# Reshaping a nanobody against a nuclear transport factor 2 family protein

Our target was a nuclear transport factor 2 family protein from the Terrabacteria group.

Target sequence: MDVVEQIRERTEAMWEVYNSHDADALAAFYEPSYWTTEEEEVRANMRPFRNFGISIRPEETSPPTEIAPGQWEIRQTGHFPLGSVKLVFIWQEFDGVWLLIHTDAE

Starting nanobody, numbered sequentially like the target: EVQLAESGGGLVEPGGSLRLSCAASGRSISDYAMGWGRQAPGKQRELVATIRSSGILWYVDSVKGRFTISRDNAKNTVYLQMNSLKPEDTAVYYCNAMRFIEGWRFSWSWGQGTQVTVSS

Backbone model:
Amino acid sequence: MDVVEQIRERTEAMWEVYNSHDADALAAFYEPSYWTTEEEEVRANMRPFRNFGISIRPEETSPPTEIAPGQWEIRQTGHFPLGSVKLVFIWQEFDGVWLLIHTDAE
Amino acid sequence: EVQLAESGGGLVEPGGSLRLSCAASGRSISDYAMGWGRQAPGKQRELVATIRSSGILWYVDSVKGRFTISRDNAKNTVYLQMNSLKPEDTAVYYCNAMRFIEGWRFSWSWGQGTQVTVSS
């Protein structure tokens, strides 16, 4: 399976966990030191979606693209009833597992 | 911080109508996506209807064609007109307000709720 499809599958798996509203399980998608910096904000942002049982529906807006050796960017728009957010995810592979090393919202 | 106060709940027969109001204070709602959620006993809260600051509307399928959300920014108030009410609409209805602060950060507030009971 090519890297583009690996990134798409990994990103889809991440959204399934996000939409289950399980922040502990979501940690497995992050490079560990990066999770340490992001955990508090991720939990805070997830809380209202959890409270209302809302799923974010991603729409790919730019395909997975290698932006540096081993680092792959995918861009999506996350849709929910009250609004939408433009998202950037950068994945890197560690010992056969793709992990987030950067997330951003524009 | 926006403060939200719901009113207009009550007991109504199936097929009847109610109009809920949500008075906001502390901040103008003009920047906010506004909505109504509900929670039936023993169930999770669910969003029912939303109206974005742009005017874009959303309704959960179970209320489409029966409920209408509207906003009056000048009065700092949001409404939910509920027609053709069914017993399954029985719940506490909560007003909510959301605005983006920066990127993935946003403020999401809700009120104390107003009871709607649909019973014959």

Every structure and binding outcome here was predicted, not measured.

## T50G/F100L/F106Q

Our first candidate, T50G/F100L/F106Q, left predicted target engagement comparable to that of the incumbent, the best design so far. In CDR2, T50 had hydrogen-bonded to the backbone of target P81, which glycine could not reproduce. In CDR3, L100 kept the contact with target F80, while Q106 stayed against target P48 and F49 and added a backbone hydrogen bond to target N45. Gains and losses may have cancelled, and we kept the starting design.

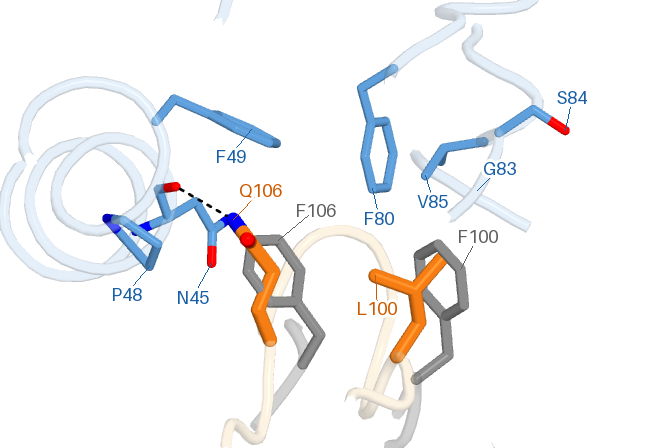
F106Q and F100L near target N45, P48, F49 and F80, with old side chains gray, new ones orange and target residues blue. The close-ups each come from a single predicted structure, whose polar contacts are dashed; the text counts only contacts that most of the models share.

## T50D/G103I/W108F

With T50D/G103I/W108F, the nanobody was predicted to bind far more loosely, and no reliable complex emerged. W108, in CDR3, had covered a hydrophobic patch of target P48, F49, F52, I54 and L82. Shrinking that ring could have hurt, as could placing aspartate's charge beside target L82.

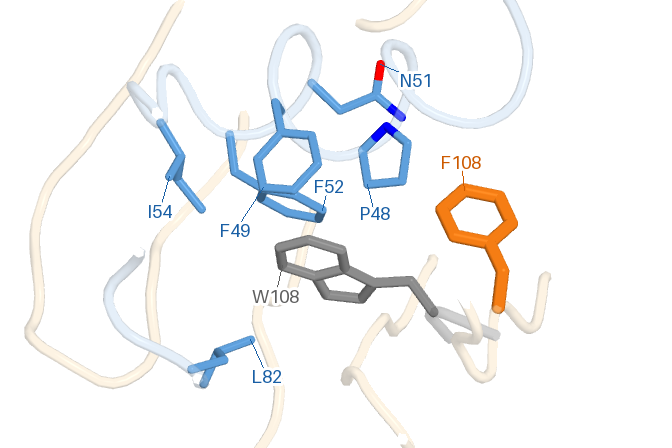
W108F with target P48, F49, F52, I54 and L82.

## T50Y/R52K/F100L

T50Y/R52K/F100L appeared to impair modelled binding severely, leaving the pose uncertain. Our R52, in CDR2, had hydrogen-bonded to the backbone of target F80 and P81. Lysine offers fewer hydrogen-bonding options, and tyrosine at 50 may have crowded the same target loop.

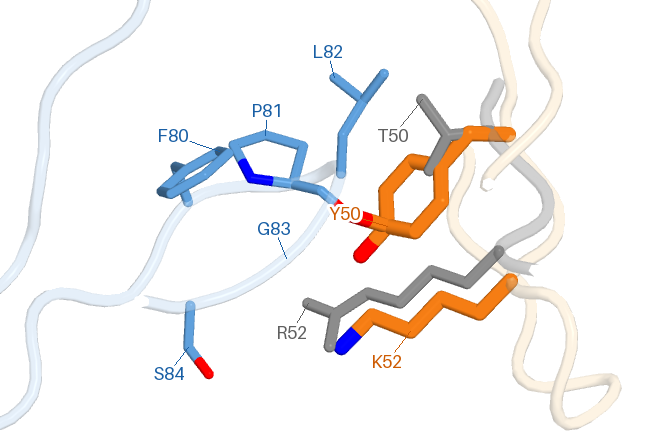
R52K and T50Y beside target F80, P81 and L82.

## W104Y/F106I

Against W104Y/F106I, the incumbent remained the better predicted binder. In CDR3, W104 had reached target N45, I56, V85, L87 and A105; tyrosine met only target A105 and E106. I106 kept target F49 but lost P48. Both smaller side chains covered less, though that need not have been the cause.

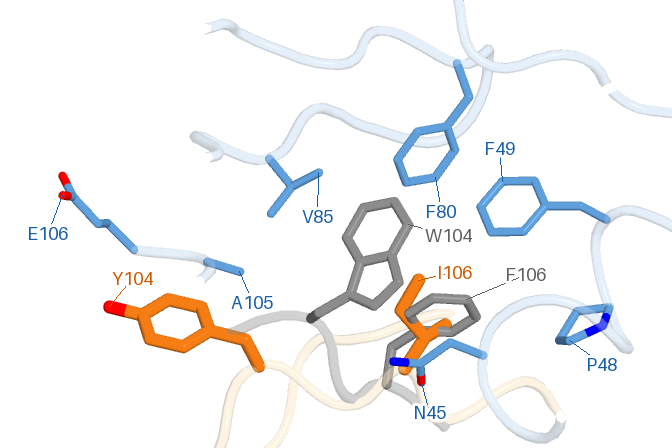
W104Y and F106I with target P48, F49, V85, A105 and E106.

## M98L/F106Y/W108V

For M98L/F106Y/W108V, predicted engagement fell sharply, with no trustworthy pose. M98, in CDR3, had rested against target F80 and L82, and branched leucine might fit there differently. Valine could hardly span the patch beneath W108, making this another heavy loss involving that tryptophan.

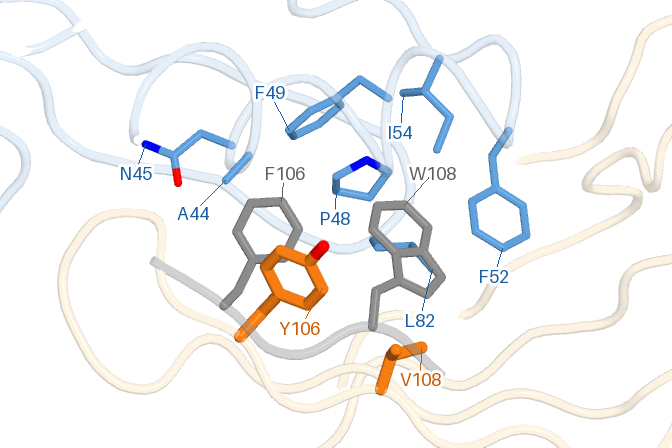
F106Y and W108V near target P48, F49, F52 and I54.

## R52K/N96D/R105K

Once R52K/N96D/R105K was in place, modelled binding was looser. K52 lost arginine's backbone hydrogen bonds and only grazed the target loop. In CDR3, D96 brought a charge against target F52, a poor partner for a carboxylate, while position 105 remained marginally in touch with target E41.

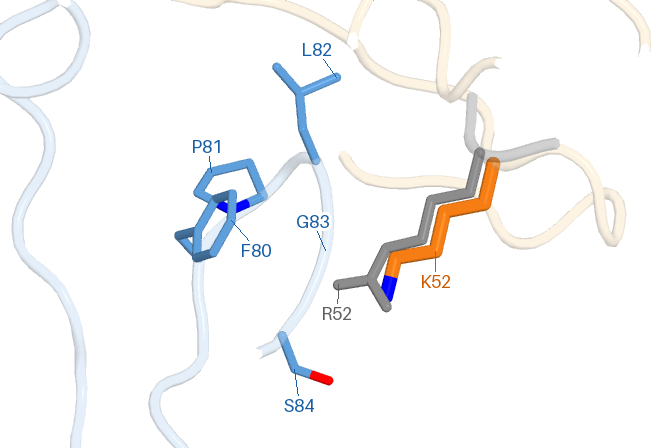
R52K beside target P81, L82 and G83.

## G103V/R105K/F106L

G103V/R105K/F106L appeared to weaken predicted binding. V103 gained contact with target A105, but L106 lost target P48, and our unchanged F100 left target F80. Replacing a flexible glycine may have shifted CDR3.

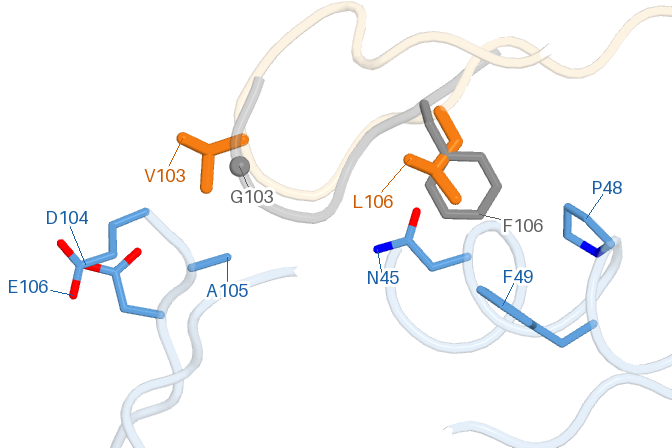
G103V and F106L near target P48, F49 and A105.

## N96V/F106Q

N96V/F106Q outperformed the incumbent in predicted binding and replaced it. N96 had only brushed target F52 and L82. Valine settled against that phenylalanine, as did framework W110, although W108 lost it. Q106 touched only target F49. A nonpolar side chain meeting an aromatic ring is an attractive explanation, but neither change was tested alone.

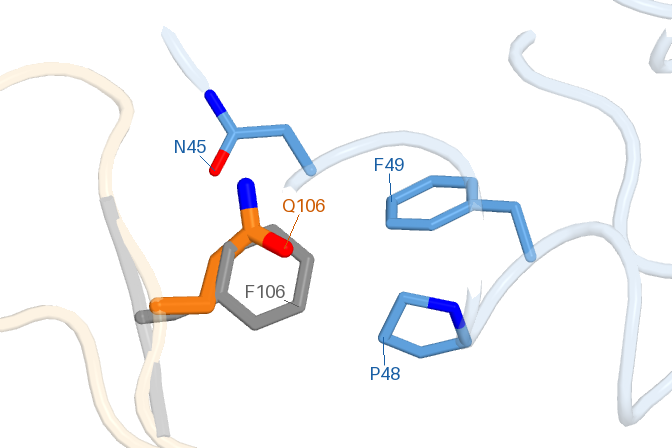
F106Q with target N45, P48 and F49.

## T50F/V96L/R105W

The predicted effect of T50F/V96L/R105W was a large drop in engagement. Our R105 now formed a salt bridge with target E41, which tryptophan replaced with uncharged contact. F50 kept target L82 but lost the hydrogen bond to P81, and W108 left target F49. L96 still met target F52, so the visible losses lay elsewhere.

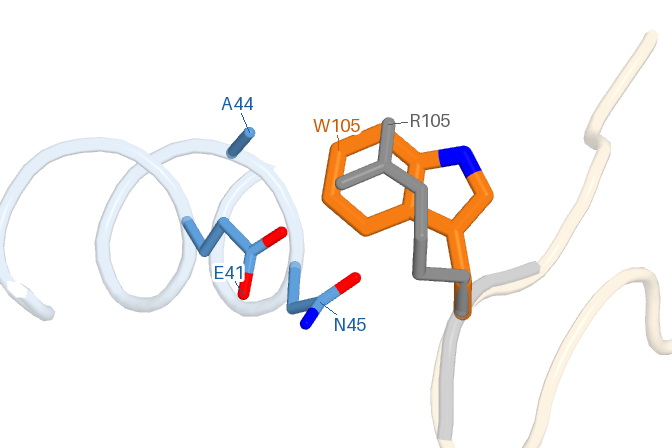
R105W beside target E41, A44 and N45.

## R52L/Q106T

With R52L/Q106T, the nanobody was expected to bind as before, and the incumbent stayed. Leucine gave up both backbone hydrogen bonds but kept target L82, while T106 made no lasting contact. W108 regained target F52, perhaps compensating. Apparently neither R52 nor Q106 was indispensable.

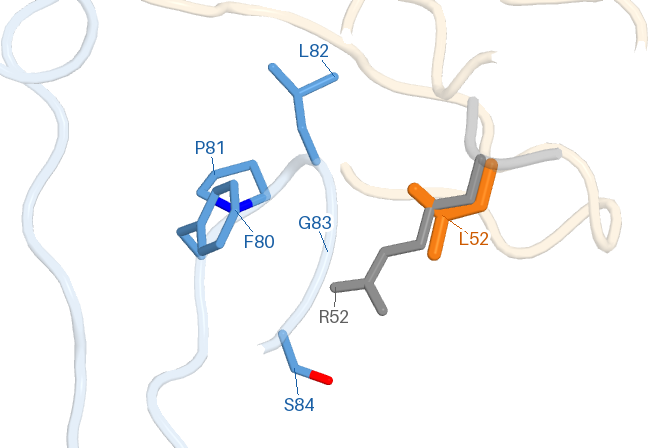
R52L with target F80, P81 and L82.

## R52K/V96W/F100M

R52K/V96W/F100M appeared to damage predicted binding badly, and gave no dependable complex. Tryptophan may have overfilled valine's space beside target F52, while methionine removed the ring that had met target F80 and V85.

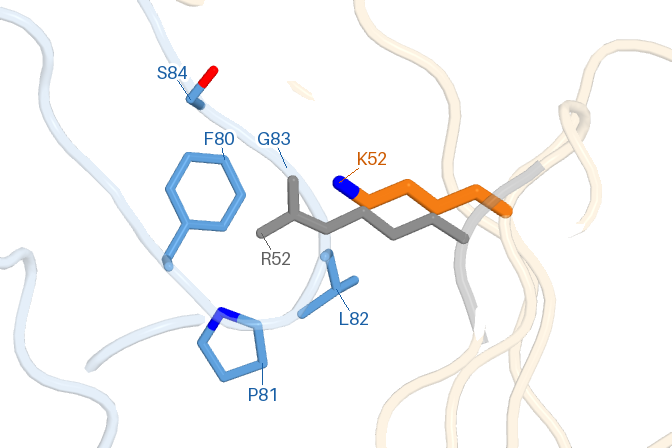
R52K near target F80, P81 and G83.

## T50I/R52K/G103D

T50I/R52K/G103D roughly matched the incumbent as a predicted binder, without replacing it. Isoleucine, branched like threonine, retained contact with target P81 and L82 despite losing the hydrogen bond. K52 and D103 only skimmed the target, and W108 picked up target F80. So lysine at 52 could be tolerated, and probably did not explain the earlier collapses alone.

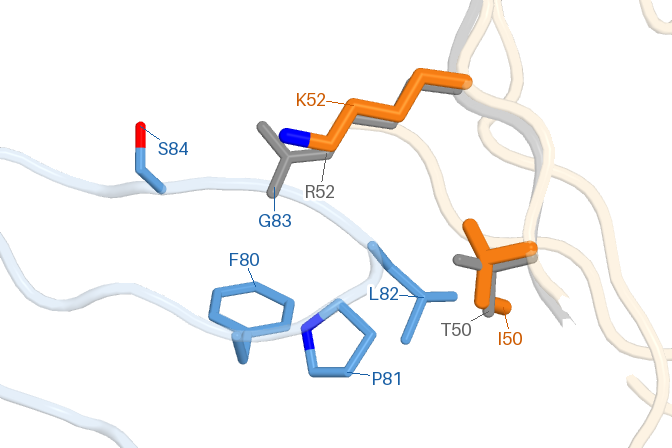
R52K and T50I beside target P81, L82 and G83.

## A33L/G103D

Under A33L/G103D, computed engagement was greatly reduced. In CDR1, leucine touched target L82 as alanine had, but R52 lost its hydrogen bond to target P81, W104 left target I56, and W108 left target I54. D103 had no stable contact. Since G103D had just been tolerated in other company, crowding at 33 was the likelier cause.

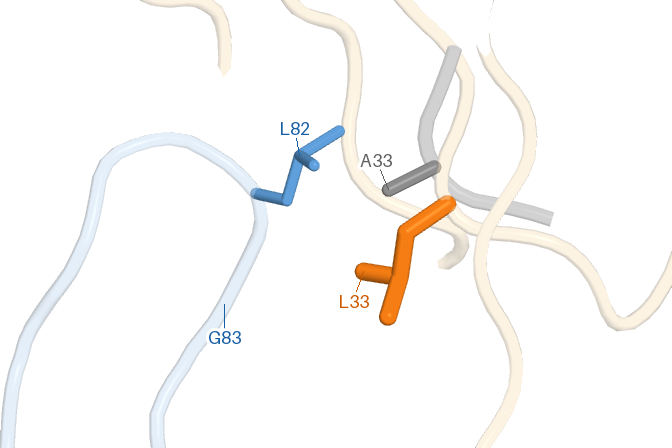
A33L next to target L82 and G83.

## R52Y/W108G

With R52Y/W108G installed, predicted binding was much looser and the pose unresolved. Glycine removed the whole side chain that had bridged target P48, F49, I54 and L82. That was a plausible cause, though tyrosine also replaced arginine's hydrogen-bonding group.

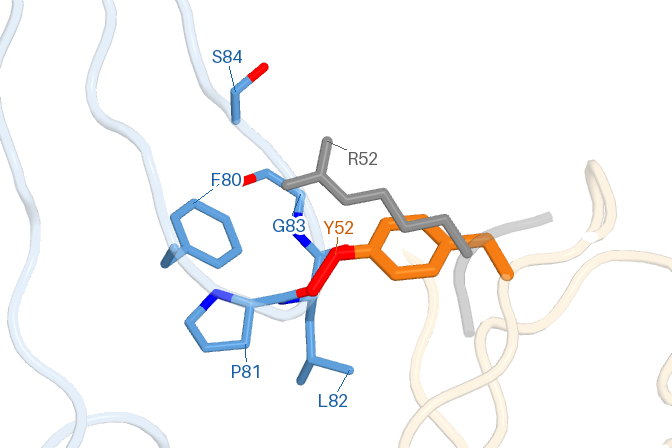
R52Y with target F80, P81 and L82.

## F100Y/E102D/W104I

F100Y/E102D/W104I appeared to improve predicted binding, and became the incumbent. Y100 traded contact with target F80 and V85 for a backbone hydrogen bond to target S84, something its added hydroxyl could supply. I104 exchanged tryptophan's broad reach for target A105 and E106. Position 102 stayed clear of the target.

Elsewhere, framework L47 formed a backbone-to-backbone hydrogen bond with target F52, and W108 reached target F80, while T50's hydrogen bond and R105's salt bridge disappeared. Y104 had touched the same residues as I104 in a weaker candidate, so the gain may reflect a broader reseating. No single change could be credited.

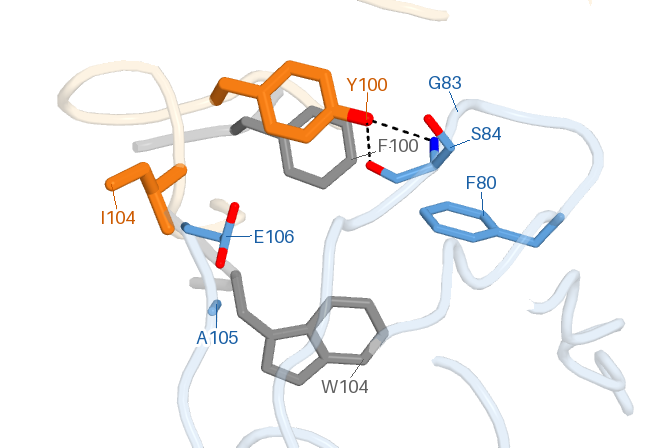
W104I and F100Y near target F80, S84, A105 and E106, with the old binder laid onto the new pose.

## R52M/V96T/M98L

Against R52M/V96T/M98L, the incumbent was by far the better predicted binder; the candidate found no convincing placement. Methionine could not reproduce arginine's hydrogen bonds, threonine brought a hydroxyl toward target F52, and leucine altered the fit against target F80 and L82. Their effects could not be separated.

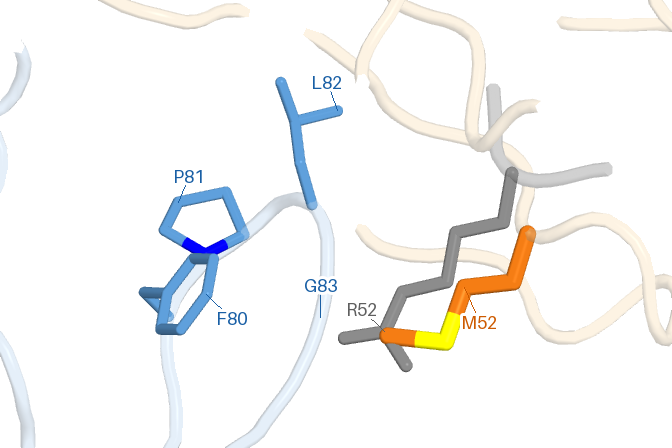
R52M beside target F80, P81, L82 and G83.

## A33Q/G35Y/V96P

A33Q/G35Y/V96P cut predicted engagement steeply, with no credible complex. Glutamine added polar bulk beside target L82. G35, in CDR1, had made no persistent target contact, so tyrosine there might have disturbed the nanobody's own packing, as proline at 96 might have disturbed its backbone.

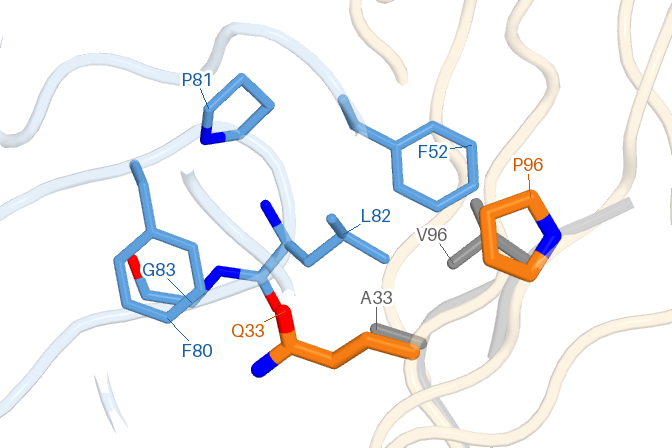
V96P and A33Q near target F52 and L82, with the variant laid onto the earlier design's pose.

## G35Y/R52Q/V96I

Carrying G35Y/R52Q/V96I, the nanobody was expected to bind far more weakly, and could not be placed reliably. Isoleucine was a modest change beside target F52, and shorter side chains had been tolerated at 52. Suspicion therefore fell on G35Y, shared with the previous candidate.

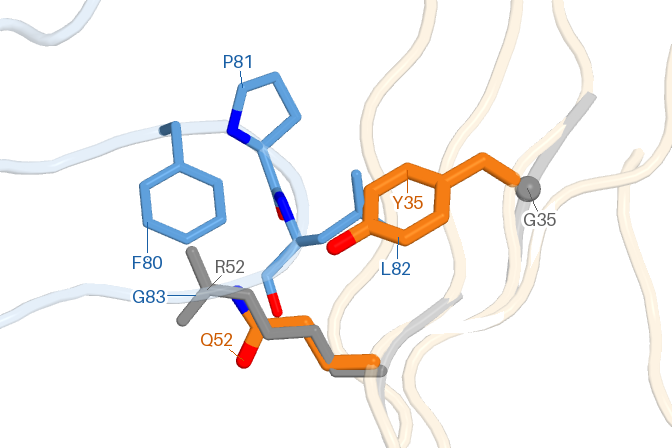
R52Q and G35Y near target F80, P81 and L82, with the variant laid onto the earlier design's pose.

## A33M/R52W/M98F

A33M/R52W/M98F appeared to impair predicted binding greatly. Yet M33 still touched target L82, F98 kept target F80 and L82, and W52 retained a backbone hydrogen bond to target P81. Our L47 did lose its bond to target F52, while T50 regained one to target P81. The contacts hardly explained so large a drop, although extra bulk around target L82 may have strained the fit.

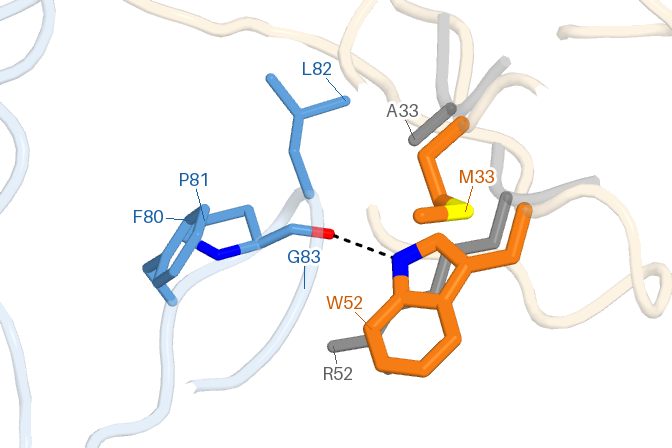
R52W and A33M with target F80, P81, L82 and G83.

## What this target wants

The best design carried N96V/F100Y/E102D/W104I/F106Q. It had a confidently modelled interface and was predicted to bind far better than the start.

Final sequence: EVQLAESGGGLVEPGGSLRLSCAASGRSISDYAMGWGRQAPGKQRELVATIRSSGILWYVDSVKGRFTISRDNAKNTVYLQMNSLKPEDTAVYYCVAMRYIDGIRQSWSWGQGTQVTVSS

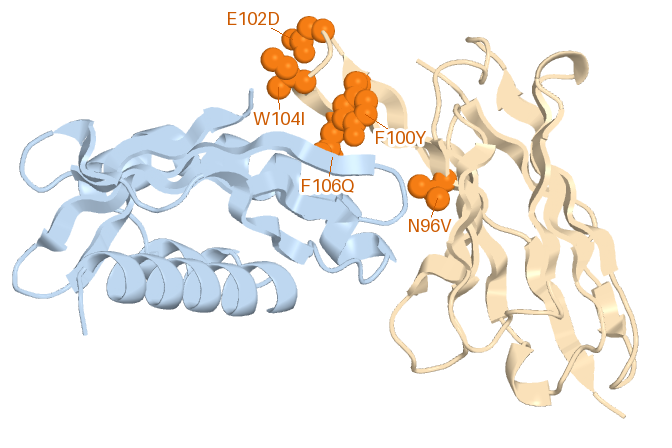
The final complex, target pale blue and binder pale orange, with side chains that differ from the start as orange spheres.

The predictions favored nonpolar cover for two neighbouring target regions. Around target P48, F49, F52 and I54, that meant W108 and a compact V96, supported by framework R45, L47 and W110. Around target F80, P81 and L82, it meant a small A33, a branched threonine or isoleucine at 50, W58 and a flexible M98.

They also favored hydrogen bonds to the target's backbone: from our L47 to F52, our R52 to F80 and P81, and our Y100 to S84. R52 was replaceable in some combinations, and positions 104 and 106 did not need aromatic rings.

The predictions argued against shrinking W108, enlarging A33 or G35, replacing M98, putting a ring or charge at 50, and straying from valine at 96. Each of those warnings comes from combined changes, so each remains an inference.